Antibody replacements against a Methanobrevibacter HTH HARE-type domain

The binder, an antibody Fv, covers a mostly helical surface of an HTH HARE-type domain-containing protein from Methanobrevibacter sp., where small polar side chains mix with positively charged ones. All structures and effects on binding described here come from a prediction model, with no laboratory testing behind them.

The target sequence is: MSSAIQKNNKRELIKAIVHTYLKLKGEATAKELSVFINENNLMYGSIQAGYISNILSRATVNSTDKRFKTENGVWSLNI

The starting heavy and light chains are: VH: QVQLLESGAVLARPGTSVKISCKASGFTYTDRLIHWVKQRPGQGLEWIGGNYMDLGETMYDPKFQGRVTITADTSTSTVFMELSSLRSEDTAVYYCAREDATLINYWGQGTLVTVSS VL: DIQMTQSPSSLSASVGDRVTITCKASQDIFGYLSWYQQKPEKAPKSLIYYADILADGVPSRFSGSGSGTDYTLTISSLQPEDFATYYCLQEDDFPYTFGGGTKVEIK

Numbering runs sequentially along each chain. Each round is compared with the working design, the best so far, which is initially the starting antibody.

Round 1, heavy E99D + A101G, is predicted to be neutral. In CDR-H3, Glu99 forms a salt bridge with target Arg58 and Ala101 rests against target Val61. The shorter aspartate has no stable contact and glycine only grazes the surface, suggesting that neither original contact is essential. The working design stays.

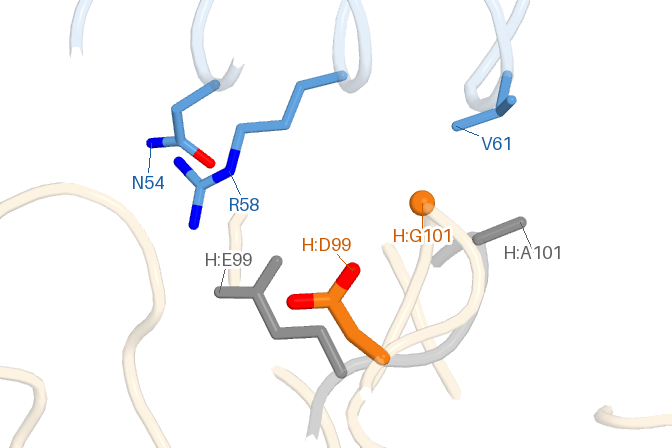
Heavy E99D + A101G near target Asn54, Arg58 and Val61, with old side chains gray, new ones orange and target residues blue. Only one of the repeated predictions is pictured each time, with dashes for its possible hydrogen bonds; the text follows the consensus of the predictions, so the two can differ.

In round 2, heavy Y52F + light Y49S is expected to leave binding about the same, and is not kept. Phenylalanine in CDR-H2 gives up the tyrosine's hydrogen bond to the target Gly50 backbone, but its ring lies against Gly50 and Asn54. The light framework serine loses only a faint touch on target Asn62. A new salt bridge from light Asp93 to target Lys10 may help compensate.

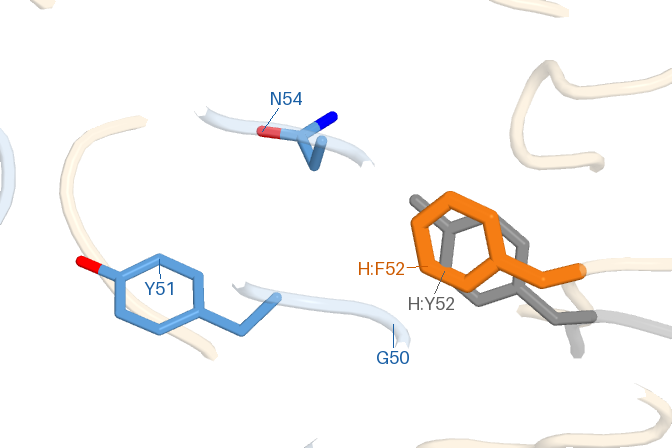
Heavy Y52F beside target Gly50, Tyr51 and Asn54.

Round 3, light F30H + F94A, is predicted to weaken binding and is dropped. Phe30 in CDR-L1 only brushes target Ile5, as Phe94 in CDR-L3 does target Tyr51 and Asn54. The variant cannot be placed reliably, and such faint contacts do not explain why.

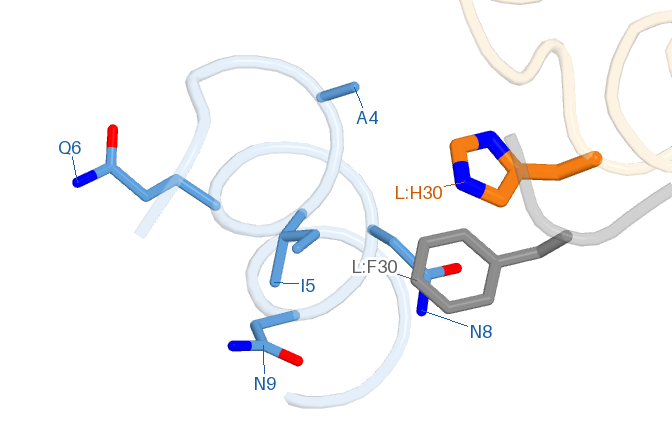
Light F30H near target Ala4, Ile5, Gln6, Asn8 and Asn9.

Round 4 brings heavy Y29D + I34S + T102Y, and the result is expected to be a much stronger binder. In CDR-H1, Tyr29 hardly reaches target Asn72, whereas aspartate hydrogen-bonds to the backbone of Asn72 and Gly73. Position 34 makes no lasting contact either way. In CDR-H3, Tyr102 keeps the threonine's packing against target Val61 but loses its backbone hydrogen bond to target Arg58.

The wider interface shifts too. Heavy Glu99 and light Glu91 lose their salt bridges to Arg58, heavy Leu103 settles against it, and heavy Tyr52 gains a hydrogen bond to target Asn54. Better overall seating may explain the gain, though no single replacement can take credit. All three enter the working design.

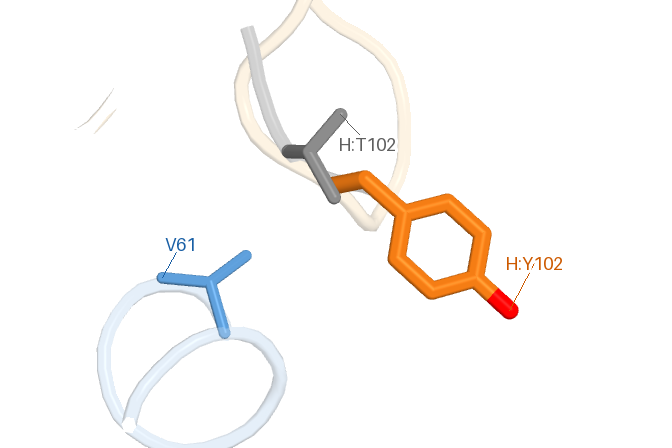
Heavy T102Y at target Val61, with the old binder laid onto the new pose.

With heavy E57L + light F30S, round 5 is predicted to be strongly deleterious and is discarded. Glu57 in CDR-H2 lies against target Gln48 and Ala49 and hydrogen-bonds to the backbone of Ala49 and Gly50, bonds a leucine side chain cannot make. Serine removes the ring now resting on target Ala4 and Lys7. No trustworthy pose emerges, and either loss could be responsible.

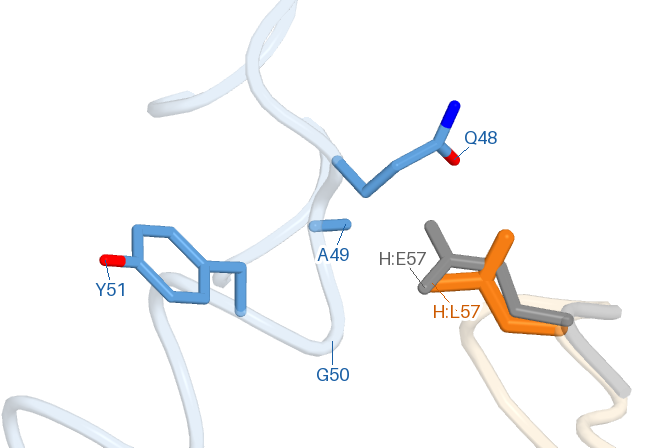
Heavy E57L near target Gln48, Ala49, Gly50 and Tyr51, with the variant laid onto the earlier design's pose.

Round 6, heavy D29Y + I104N, is predicted to strengthen binding. The restored Tyr29 trades the aspartate's backbone hydrogen bonds for packing against target Thr70, on a strand. Position 104 in CDR-H3 has no steady contact before or after, so any effect there is probably indirect. Heavy Arg32 gains hydrogen bonds to target Ser53 and Asn54, and light Ile53 reaches target Val61, while light Asp92 lets go of target Arg58. Both replacements join the working design, so Asp29 appears dispensable.

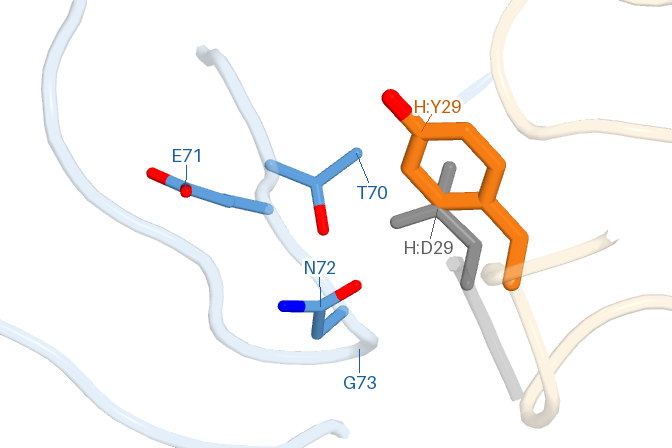
Heavy D29Y beside target Thr70, Glu71, Asn72 and Gly73.

Round 7 combines heavy Y52W + D54E + light Y32E, which is expected to hurt considerably. Tryptophan still covers target Gly50 but loses the hydrogen bond to target Asn54, and Glu54 loses the aspartate's slight touch on target Lys31. Light Tyr32, in CDR-L1, lies against target Arg11 and Arg58, while glutamate keeps only Arg58, with a salt bridge. A ring may suit these flat arginine groups better than an opposite charge, although the bulkier Trp52 could also be at fault. Nothing is kept.

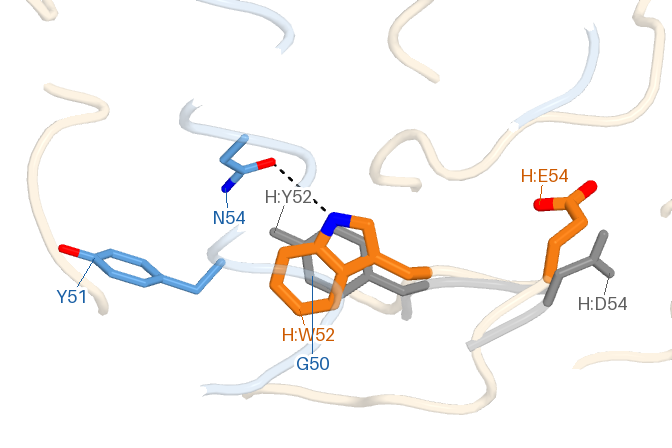
Heavy Y52W + D54E near target Gly50, Tyr51 and Asn54.

Heavy D31Y + A101T, in round 8, is expected to give a weaker binder and is set aside. Asp31 in CDR-H1 hydrogen-bonds to target Ser53 and Trp75. Tyrosine retains only the backbone bond to Ser53 and leans on target Thr70, Asn72 and Gly73. Position 101 remains barely engaged, so the likely cost is exchanging well-placed polar contacts for bulk.

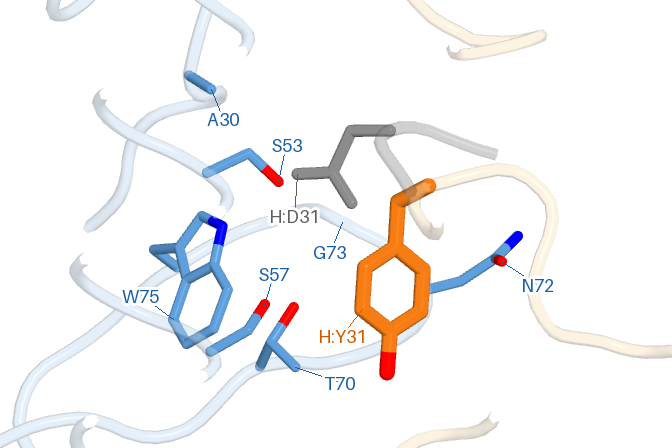
Heavy D31Y among target Ala30, Ser53, Ser57, Thr70, Asn72, Gly73 and Trp75.

For round 9, heavy Y52S + L103E + light Y96I, the prediction is a sharp weakening of binding, with no dependable pose. Heavy Tyr52 and light Tyr96 both hydrogen-bond to target Asn54, and neither replacement offers the same reach and hydroxyl together. Glutamate also puts a charge where Leu103 fits against target Ser57, Arg58 and Val61. Any of these could matter, and the working design stands.

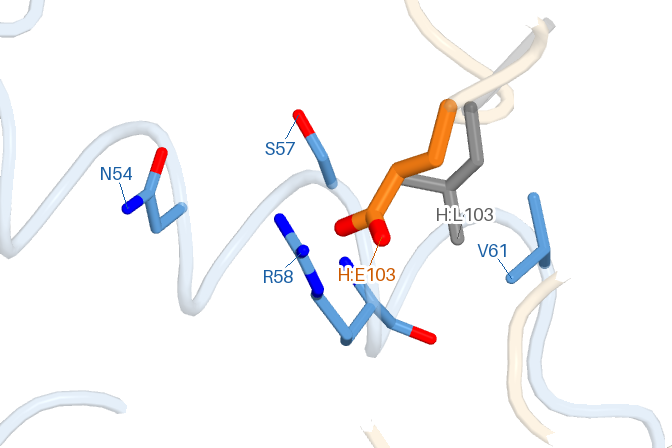
Heavy L103E near target Asn54, Ser57, Arg58 and Val61, with the variant laid onto the earlier design's pose.

Round 10, heavy D31S + R32K + light I53V, is predicted to be highly deleterious and is rejected. Ser31 merely skims target Ser53. Arg32 hydrogen-bonds to target Ser53, Asn54 and Ser57, but lysine holds none of them, suggesting that arginine's branched donor group matters more than its charge. In CDR-L2, the shorter valine loses contact with target Val61.

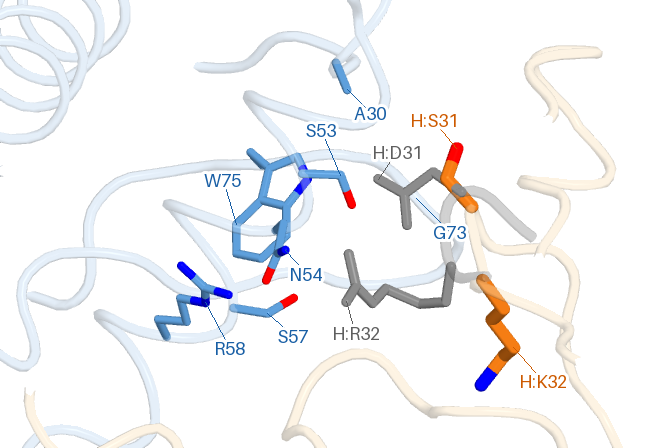
Heavy D31S + R32K near target Ala30, Ser53, Asn54, Ser57, Arg58, Gly73 and Trp75.

Round 11 makes heavy Y52L + light D28G + D93N, and a far weaker binder is expected. Light Asp28 scarcely touches target Ala4, but Asn93 removes the charge that pairs with target Lys7, and Leu52 removes the ring over target Gly50 along with the bond to Asn54. These explanations are tentative because the pose is uncertain. None carries forward.

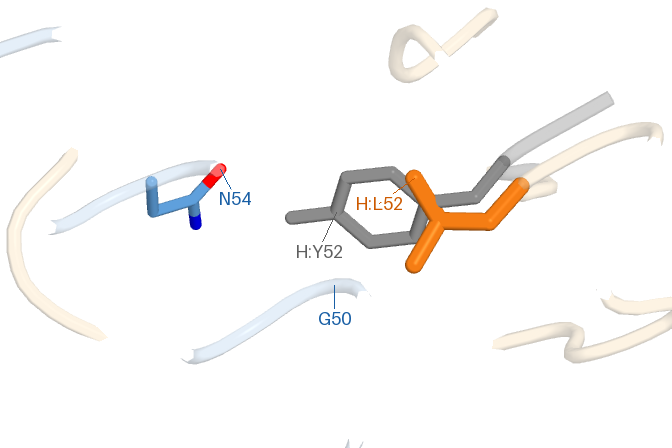
Heavy Y52L near target Gly50 and Asn54, with the variant laid onto the earlier design's pose.

In round 12, heavy T28W + R32T is expected to hurt and is not adopted. Thr28 only grazes target Asn72, and tryptophan finds no stable partner. Thr32 loses all the arginine's hydrogen bonds, probably for lack of reach. Bonds from heavy Asp31 to target Ser53 and heavy Tyr52 to target Asn54 also go, hinting that Arg32 supports its neighbors.

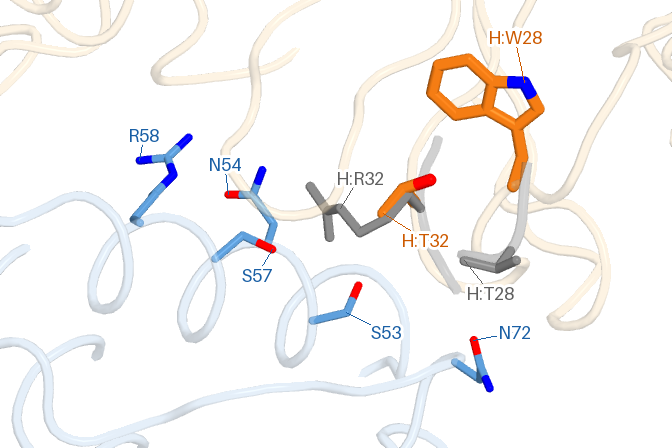
Heavy T28W + R32T near target Ser53, Asn54, Ser57, Arg58 and Asn72.

Round 13, heavy D54Y + A101E + light E91A, is predicted to weaken binding and is dropped. Tyr54 finds no partner, Glu101 just brushes target Ser57, and light Ala91 gains a backbone hydrogen bond to target Arg58. All three original residues are marginal contacts, so the cost may be indirect: light Phe30 slips off target Lys7, and light Ile53 off target Val61.

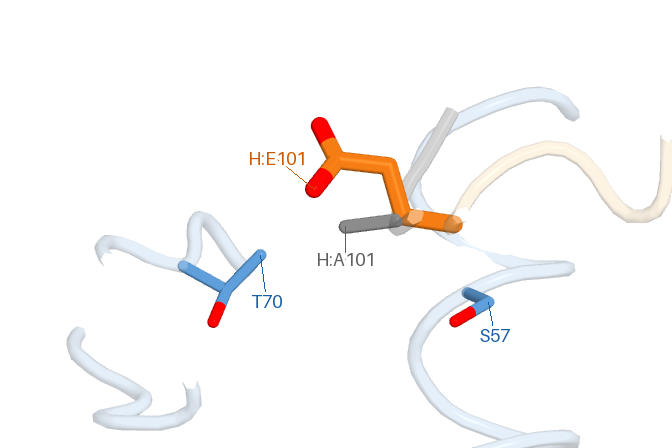
Heavy A101E near target Ser57 and Thr70.

Round 14 tries heavy R32Q + A101T + light Y50Q, predicted to be deleterious and not retained. Gln32 keeps a hydrogen bond only to target Ser57. Thr101 engages more than alanine, bonding through its backbone to Ser57 and resting on target Thr60 and Thr70, while light Gln50 preserves the tyrosine's contact with target Val61. The additions apparently cannot offset the lost bonds to target Ser53 and Asn54.

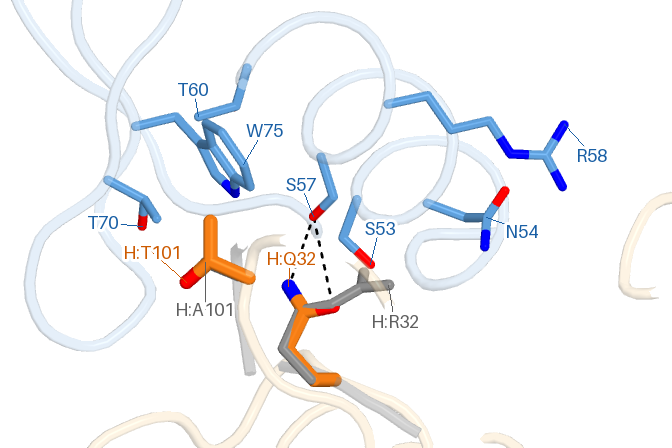
Heavy R32Q + A101T among target Ser53, Asn54, Ser57, Arg58, Thr60, Thr70 and Trp75.

Heavy R32S + A101H, round 15, is expected to be a weaker binder and is not kept. Histidine reaches target Thr70 and Trp75, but Ser32 makes none of the arginine's bonds. As in every variant lacking Arg32, heavy Tyr52 also loses its bond to target Asn54.

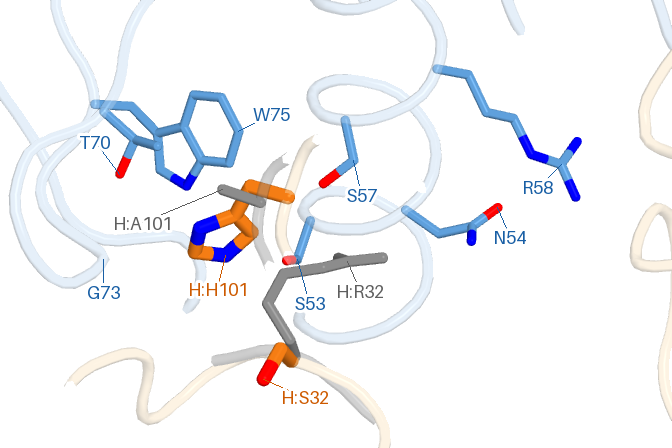
Heavy R32S + A101H near target Ser53, Asn54, Ser57, Arg58, Thr70, Gly73 and Trp75.

The best design is the one from round 6, differing from the start by heavy I34S + T102Y + I104N. It is expected to be a much stronger binder than the starting antibody, with moderate confidence in its modelled interface.

Its sequence is: VH: QVQLLESGAVLARPGTSVKISCKASGFTYTDRLSHWVKQRPGQGLEWIGGNYMDLGETMYDPKFQGRVTITADTSTSTVFMELSSLRSEDTAVYYCAREDAYLNNYWGQGTLVTVSS VL: DIQMTQSPSSLSASVGDRVTITCKASQDIFGYLSWYQQKPEKAPKSLIYYADILADGVPSRFSGSGSGTDYTLTISSLQPEDFATYYCLQEDDFPYTFGGGTKVEIK

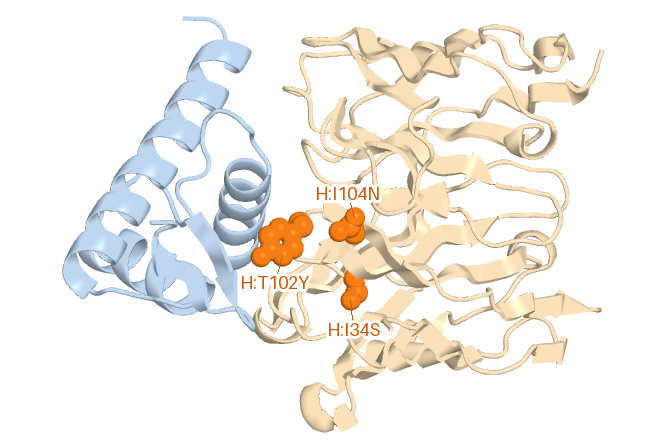
The whole final complex, with the target pale blue, the binder pale orange and side chains that differ from the start as orange spheres.

The predictions favor precise hydrogen bonding along target Ser53, Asn54 and Ser57, supplied by heavy Asp31 and Arg32 with heavy Tyr52 and light Tyr96. At heavy 52, a ring of tyrosine or phenylalanine size appears to suit target Gly50, with heavy Glu57 bonding to the nearby backbone. Target Val61 takes nonpolar packing from heavy Tyr102 and Leu103 and light Tyr50 and Ile53. Target Lys7 and Arg11 are met by light Phe30 and Tyr32 and the acidic Asp92 and Asp93, whereas target Arg58 seems to do well with packing and no salt bridge.

The predictions argue against replacing heavy Arg32, even with lysine, altering heavy Asp31, or removing the light CDR-L1 rings, and enlarging heavy Ala101 never comes with a predicted gain. Because these replacements all arrive in combinations, the recurring patterns deserve more trust than any single attribution.